The starting design is a nanobody that sits against a helix and nearby loops of methylated-DNA--[protein]-cysteine S-methyltransferase, a DNA repair enzyme. All structures and outcomes here are computed predictions, with no experimental check.

Target sequence: MSELSIVSLRDKVYELMAQLPEGKVTTYGDLAAMAGYPYAARQVGQIAHGGPISLPWHRLVNAKGGLATGFPDGQESQRQLLKQDGIICDESYRVIDFDERRWRPKL

Starting nanobody: DVQLQASGGGSVQAGGSLRLSCVASQNLSSDALLGWYRQVPGSQRERVALIFRESAFYAGSVEGRFTISRDNAKNSIYLQMNNLKPEDSAVYYCRAFYGRIYWGQGTQVTVSS

Modelled complex:
Amino acid sequence: MSELSIVSLRDKVYELMAQLPEGKVTTYGDLAAMAGYPYAARQVGQIAHGGPISLPWHRLVNAKGGLATGFPDGQESQRQLLKQDGIICDESYRVIDFDERRWRPKL
Amino acid sequence: DVQLQASGGGSVQAGGSLRLSCVASQNLSSDALLGWYRQVPGSQRERVALIFRESAFYAGSVEGRFTISRDNAKNSIYLQMNNLKPEDSAVYYCRAFYGRIYWGQGTQVTVSS
């Protein structure tokens, strides 16, 4: 993926995360697809790692609703932030009712 | 701890305009995610508008009629509401997110037919 494509992906990912509603989660793959780079889920993870704290990165989960193993201060920290949003996770760090919680924005 | 104070609500006839203001008690980062939400009694708050850096986003029901803006020098967020409809009547709340969520107290908007 070129540096120009990474910048375009990053900007679109930031705009999508800004629009992520309270009580909803999204996935690395969904963000990549919505940003126009459907095979770039790994690059979305890298973007999230360095992203602005003003965006709700704690609501970014994997395709099965699993929390990020590399989340700052660990998955328990991410779980507590999700709880503050009303999103409950199980003991295996997966979002409960993931299909209902998964954001499906109107294009 | 940041406190947000919303103002500018009032009563207007349908087709009219209002401008809401929201002032933060401390400087917010230019990267803060800022927004306006509204709530009708008996319903949950719904998102109306957001601004992040240079980008603004709107609920479909207000797109083309409402404009969100920010003035970082005044620690302020605005919502210009044009062509108001009775369905726009609600308590309006400003919100800032920067590491955590900060809510303003509401300001009532009432649009009569």

Residues are numbered sequentially along each chain, not by an antibody scheme. On the target's helix, Ala18 meets Leu33 of CDR1. From CDR2, Ser55 hydrogen-bonds to target Glu15, Phe57 lies against Glu15 and Gln19, and Phe52 bridges helical Tyr14 and loop residue Leu55. Along that target loop, CDR3's Phe97 and Tyr98 cover Ile53 through Pro56, and the backbone of CDR1's Asp31 hydrogen-bonds to Ser54.

Target Glu22 draws a hydrogen bond from framework Tyr37 and salt bridges from framework Arg47 and CDR3's Arg95. Arg47 also bonds to the backbone of target Gln19 and Leu20, while Arg95 lies near the like charge of target Arg59.

Each mutant is made from, and compared with, the best design so far, called the parent. Substitutions always refer to the nanobody.

## Mutant 1: Phe97→Tyr

Phe97 in CDR3 rests against target Ser54, Leu55 and Pro56. Adding a hydroxyl is predicted to make the nanobody bind better, and this mutant becomes the parent. Tyr97 keeps only the Ser54 contact, and Arg47 loses its bond to the target's Leu20 backbone, so the contacts do not explain the gain. A ring with a polar tip may simply suit this partly polar loop.

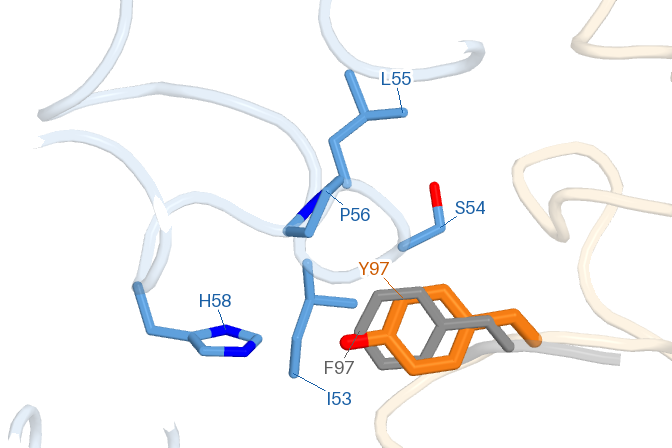
Phe97→Tyr beside target Ile53 to Pro56 and His58, with the old side chain in gray, the new one in orange and target residues in blue. Only one of the repeated predictions is pictured each time, with dashes for its possible hydrogen bonds; the discussion ignores those that don't recur across predictions.

## Mutant 2: Tyr97→Leu and Tyr98→Asp

These CDR3 tyrosines lie on the target loop, Tyr97 at Ser54 and Tyr98 at Ile53 and Ser54. In predicted binding, the double mutant is far inferior to the parent. It has no reliable placement on the target. Both rings are gone and a charge has arrived near a hydrophobic isoleucine, but this mutant cannot separate those effects.

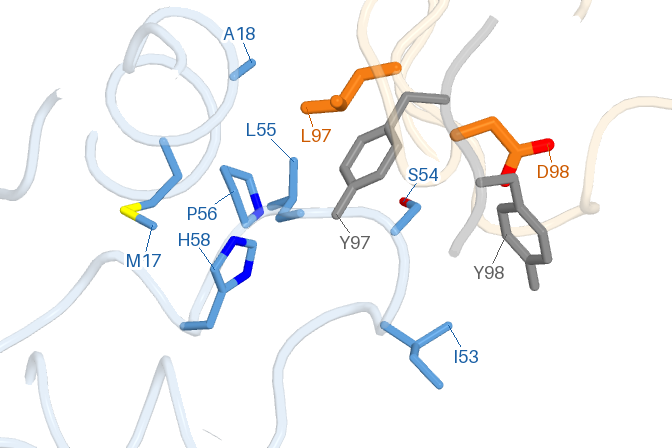
Tyr97→Leu and Tyr98→Asp, with target residues including Ala18 and Ile53 to Pro56.

## Mutant 3: Tyr97→Trp

Here Tyr97, the neighbor of target Ser54, takes a larger aromatic side chain. Modelled engagement of the target falls sharply, and the binding mode becomes uncertain. Aromatic character is evidently not enough: the double ring may be too bulky for a place that accepts phenylalanine and tyrosine.

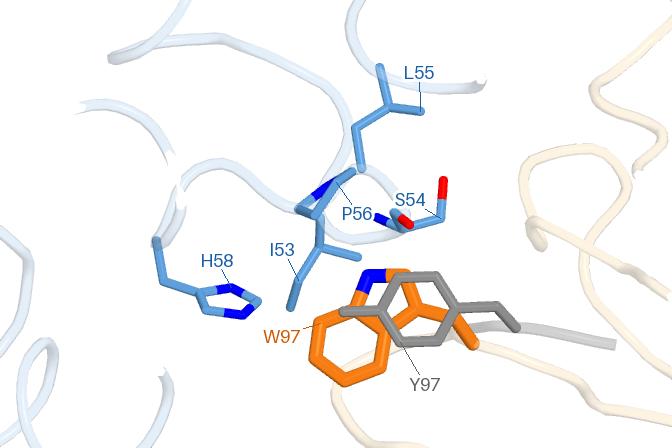
Tyr97→Trp next to target Ile53 to Pro56 and His58.

## Mutant 4: Asp31→Glu and Phe52→Leu

Asp31 in CDR1 bonds through its backbone to target Ser54, and Phe52 in CDR2 touches target Tyr14, Pro52 and Leu55. The computed verdict is a severely impaired binder, with no dependable complex. Both substitutions look conservative, but one lengthens an acid and the other removes a ring, and either could be responsible.

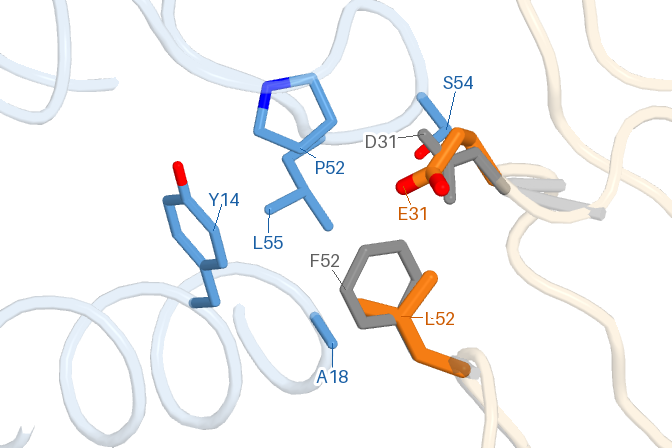
Asp31→Glu and Phe52→Leu, laid onto the parent's pose, with target Tyr14, Ala18, Pro52, Ser54 and Leu55.

## Mutant 5: Arg53→Gln

Arg53 in CDR2 only grazes target Tyr14 and Pro52. With glutamine there, the nanobody is expected to lose much of the parent's affinity, and it no longer settles convincingly on the target. Such light contacts do not account for this. Arginine's charge or reach might help organize CDR2.

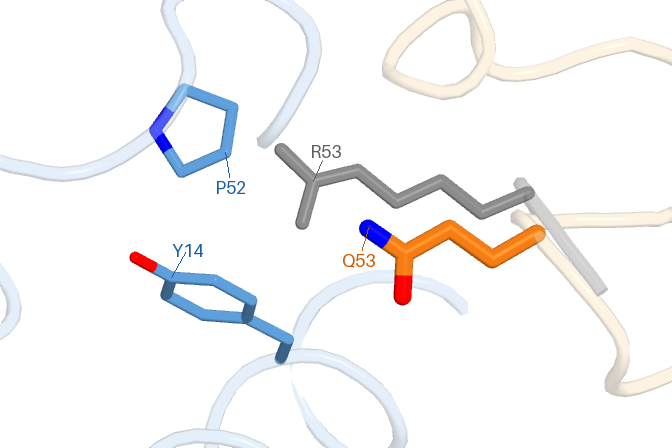
Arg53→Gln near target Tyr14 and Pro52.

## Mutant 6: Arg95→Tyr

Arg95 in CDR3 forms a salt bridge with target Glu22. Tyrosine is predicted to make binding much worse, leaving no trustworthy pose to inspect. It can donate a hydrogen bond but offers no positive charge, so the likely cost is the lost pairing with the glutamate.

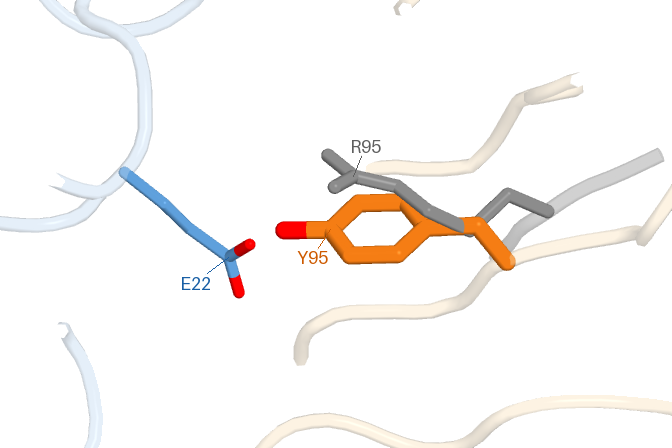
Arg95→Tyr facing target Glu22.

## Mutant 7: Tyr97→Leu

This time Tyr97, against target Ser54, becomes leucine while Tyr98 stays. The prediction puts the mutant far below the parent, again without a well-defined complex. This substitution is therefore enough to reproduce the loss in mutant 2. With leucine and tryptophan both disfavored, the position seems to need a flat, six-membered ring.

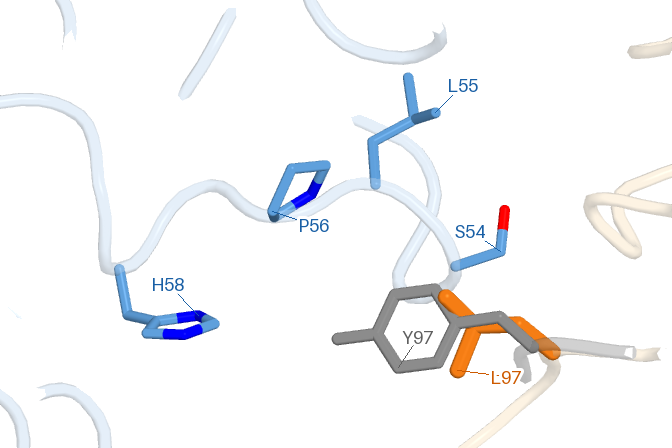
Tyr97→Leu beside target Ser54, Leu55, Pro56 and His58.

## Mutant 8: Asp31→Ile

Asp31, whose backbone bonds to target Ser54, is exchanged for a branched hydrophobic residue. Predicted engagement weakens greatly, and the nanobody's position is left in doubt. Isoleucine has the same backbone groups, so the side chain probably matters too, perhaps by shaping CDR1 or by suiting the polar surroundings of the serine.

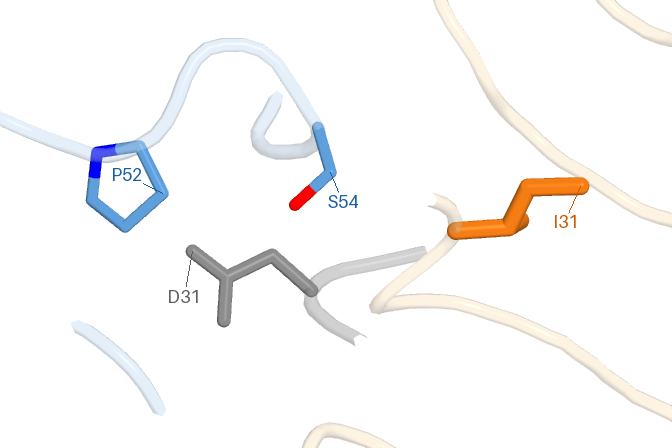
Asp31→Ile, laid onto the parent's pose, near target Pro52 and Ser54.

## Mutant 9: Phe57→Thr

Phe57 in CDR2 lies across Glu15 and Gln19 of the target helix. The threonine mutant is a much poorer binder in the model, with no credible docking. Although both target residues have polar ends, their carbon stems offer a surface for a ring, and threonine is probably too small to cover it.

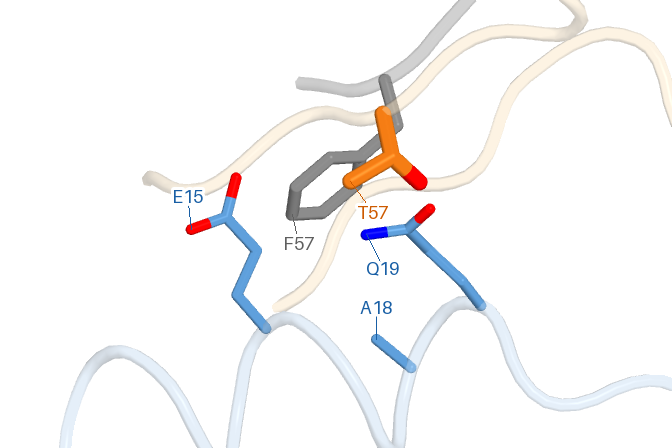
Phe57→Thr over target Glu15, Ala18 and Gln19.

## Mutant 10: Asp31→Asn and Gly99→Ile

Asp31 makes its backbone bond to target Ser54, while Gly99 in CDR3 just brushes target Ile53. Together the substitutions bring a large predicted drop in affinity and an unresolved pose. Asparagine keeps aspartate's shape without its charge, and isoleucine adds bulk and restricts the backbone where glycine was flexible. The blame cannot be divided between them.

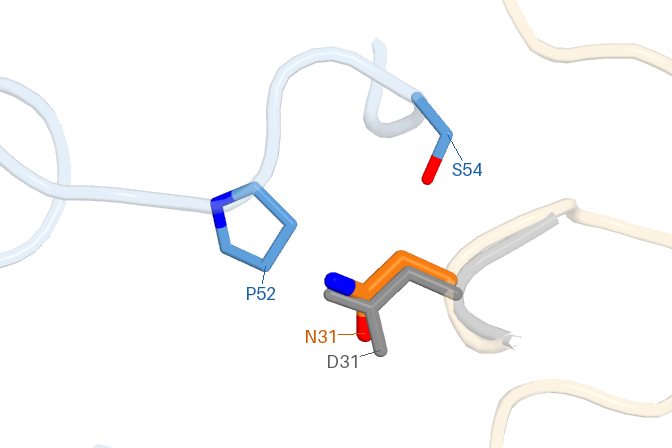
Asp31→Asn near target Pro52 and Ser54.

## Mutant 11: Phe52→Leu

Phe52, touching target Tyr14, Pro52 and Leu55, now changes alone. Leucine is predicted to make the nanobody bind far worse, and no firm arrangement emerges. The ring's breadth is probably needed to span the target's helix and loop. This substitution could by itself account for mutant 4, so the effect of Asp31→Glu remains unknown.

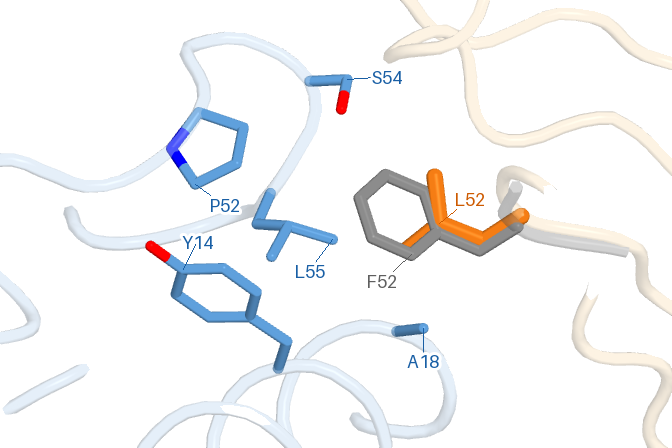
Phe52→Leu, laid onto the parent's pose, with target Tyr14, Ala18, Pro52, Ser54 and Leu55.

## Mutant 12: Leu34→Val and Glu54→Lys

Neither Leu34 in CDR1 nor Glu54 in CDR2 is in consistent contact with the target. In predicted binding the mutant is superior to the parent, and both substitutions are carried forward. The new residues also stay off the target, so contacts give no explanation. Valine might adjust the nanobody's internal packing, or lysine might complement the acidic Glu15 of the target from a distance, but neither is tested alone.

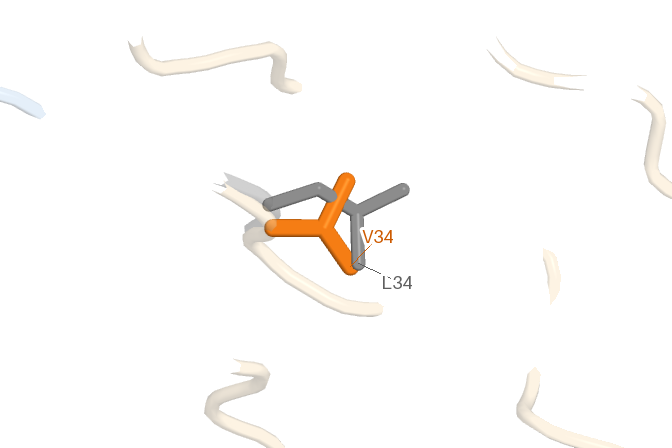
Leu34→Val, with no target residue close enough to be drawn.

## Mutant 13: Phe57→Ile and Ile101→Thr

Phe57 covers target Glu15 and Gln19, whereas Ile101 in CDR3 has no lasting contact with the target. Computed engagement drops steeply, and the complex becomes ill-defined. Losing the ring is the natural suspect after mutant 9, though this pair alone cannot establish that.

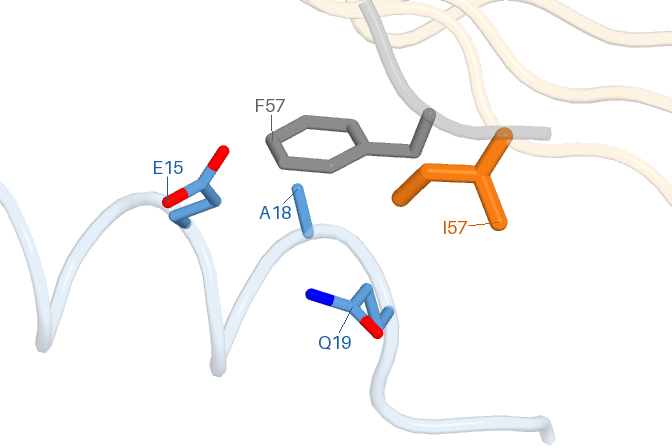
Phe57→Ile over target Glu15, Ala18 and Gln19.

## Mutant 14: Leu33→Tyr

Leu33 in CDR1 nestles against target Ala18. The tyrosine mutant is predicted to be a badly impaired binder, with no reliable pose. An alanine lets a partner come close to the helix, and a long, rigid ring probably does not fit the space that leucine fills.

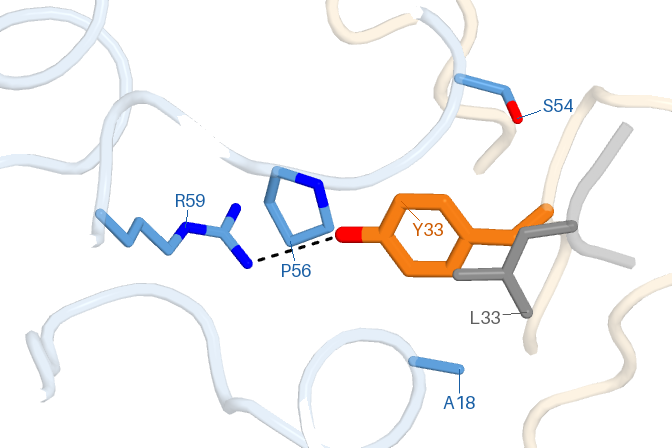
Leu33→Tyr with target Ala18, Ser54, Pro56 and Arg59.

## Mutant 15: Tyr98→Leu

In the current parent, Tyr98 leans on target Ile53. After the substitution, the nanobody is expected to lose affinity, though less drastically than with leucine at position 97. Leu98 makes no sustained contact with the target. It is hydrophobic enough to pair with isoleucine, so what it lacks is probably the ring's reach and flat face.

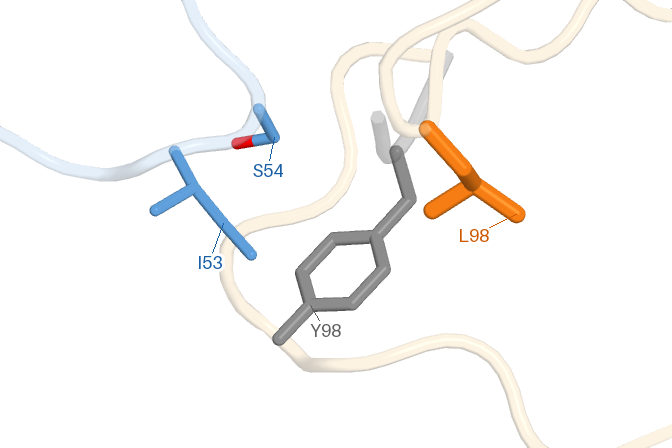
Tyr98→Leu beside target Ile53 and Ser54.

## Mutant 16: Ile101→Thr

Ile101, which has no regular contact with the target, now changes with Phe57 intact. Threonine is predicted to make the nanobody bind far better, and this mutant becomes the parent.

Thr101 itself only skims target Glu22. Elsewhere, Asp31 gains a side-chain hydrogen bond to target Ser54, Leu50 meets target Gln19, and Tyr97 reaches target Pro56. Phe52 loses target Pro52, and Ser55 lies less closely against target Glu15. A smaller, polar residue near the glutamate may let the whole interface seat better. The result also points to Phe57→Ile as the damaging part of mutant 13.

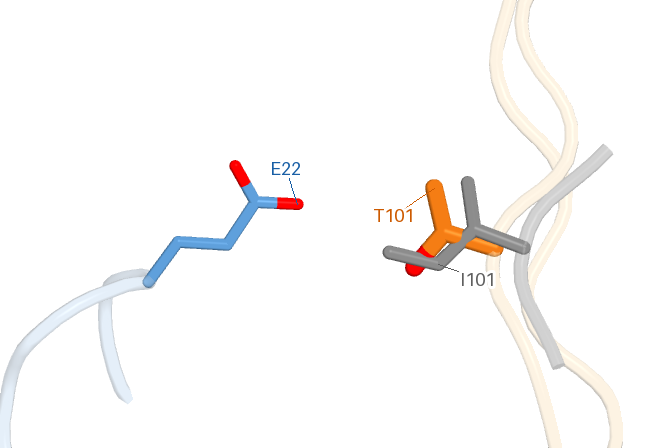
Ile101→Thr near target Glu22.

## Mutant 17: Ser55→Lys

Ser55 in CDR2 hydrogen-bonds to target Glu15. In predicted binding, the lysine mutant is about on par with the parent, which is retained. Lys55 lies along Glu15 and forms a salt bridge with it. The new charge pair may only just repay the cost of ordering a long side chain and displacing water, so a salt bridge is not automatically a gain.

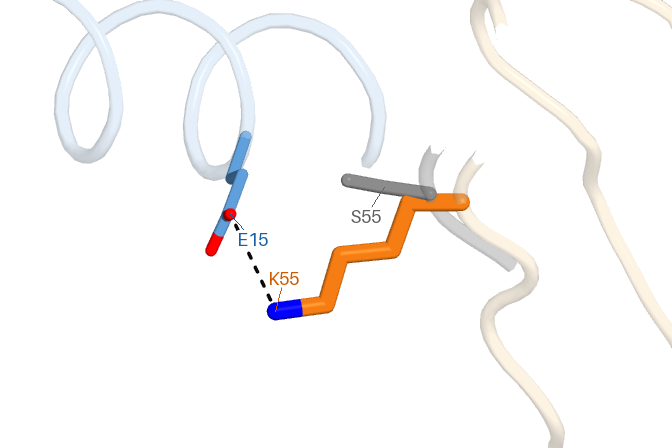
Ser55→Lys facing target Glu15.

## Mutant 18: Phe57→Asn

Phe57, still lying on target Glu15 and Gln19, is replaced by a small amide. Predicted engagement declines sharply, and no convincing pose remains. Asparagine could in principle hydrogen-bond to either residue, yet it fares like threonine and isoleucine. The helix appears to need broad aromatic cover here.

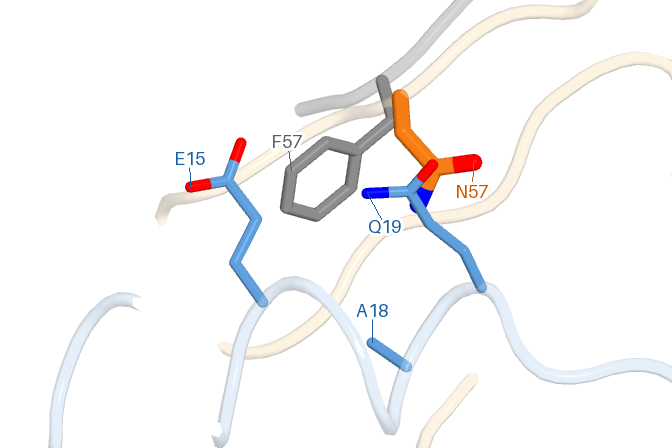
Phe57→Asn over target Glu15, Ala18 and Gln19.

## Mutant 19: Leu50→Ala and Tyr98→Ser

Leu50 in CDR2 contacts target Gln19, and Tyr98 contacts target Ile53 and Ser54. Shrinking both gives a much weaker binder in the prediction. Ala50 loses hold of the target, Ser98 only grazes its partners, and Asp31 loses its side-chain bond to target Ser54. Arg47 gains a bond to the backbone of target Ala18, which Phe57 now also touches, but these do not compensate. Lost surface is the likely cause, with the share of each substitution unknown.

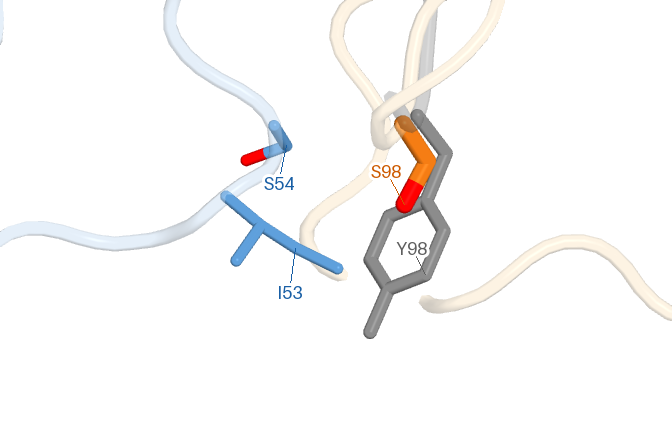
Tyr98→Ser beside target Ile53 and Ser54.

## What the target wants

The best design overall is mutant 16, which carries Phe97→Tyr, Leu34→Val, Glu54→Lys and Ile101→Thr. It has a confidently modelled interface and is predicted to bind far better than the starting nanobody.

Final nanobody: DVQLQASGGGSVQAGGSLRLSCVASQNLSSDALVGWYRQVPGSQRERVALIFRKSAFYAGSVEGRFTISRDNAKNSIYLQMNNLKPEDSAVYYCRAYYGRTYWGQGTQVTVSS

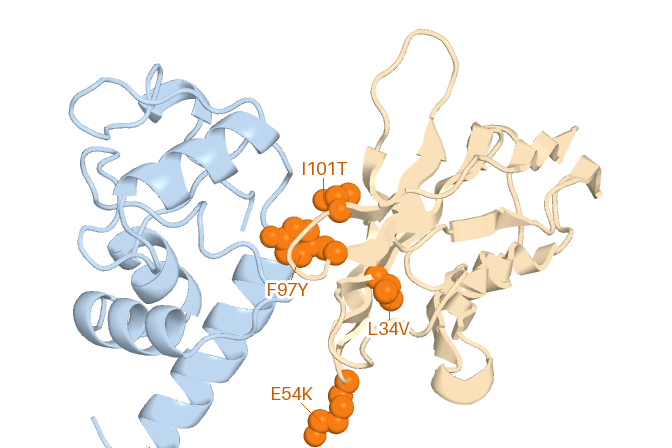
The whole final complex, with the target in pale blue, the nanobody in pale orange and side chains that differ from the start as orange spheres.

The predictions favor aromatic rings of the right size over both helix and loop. Keep the nanobody's Phe52 against target Tyr14, Ala18 and Leu55, and its Phe57 across target Glu15 and Gln19. On the loop, Tyr97 suits target Ser54 to Pro56, and Tyr98 suits target Ile53 and Ser54. Leu33 fits target Ala18, and Leu50 adds cover at target Gln19, although it is never changed alone.

Around these, the predictions favor Arg95 paired with target Glu22, with a small polar residue at nanobody position 101 nearby, and Asp31 bonding to target Ser54. Either serine or lysine at nanobody position 55 serves target Glu15. In the final model Arg47 holds the target's Gln19 backbone and Gly99 bonds, backbone to backbone, with target Ile53, so both are sensible to preserve. Val34 and Lys54 are supported only as a pair.

The changes to avoid, by these predictions, are trading the interface rings for aliphatic or small polar side chains, enlarging positions 33 or 97 further, putting a hydrophobic residue at 31, and removing the arginine at 95 or 53. Light contact with this target does not mean that a position is unimportant, as both Arg53 and Thr101 show.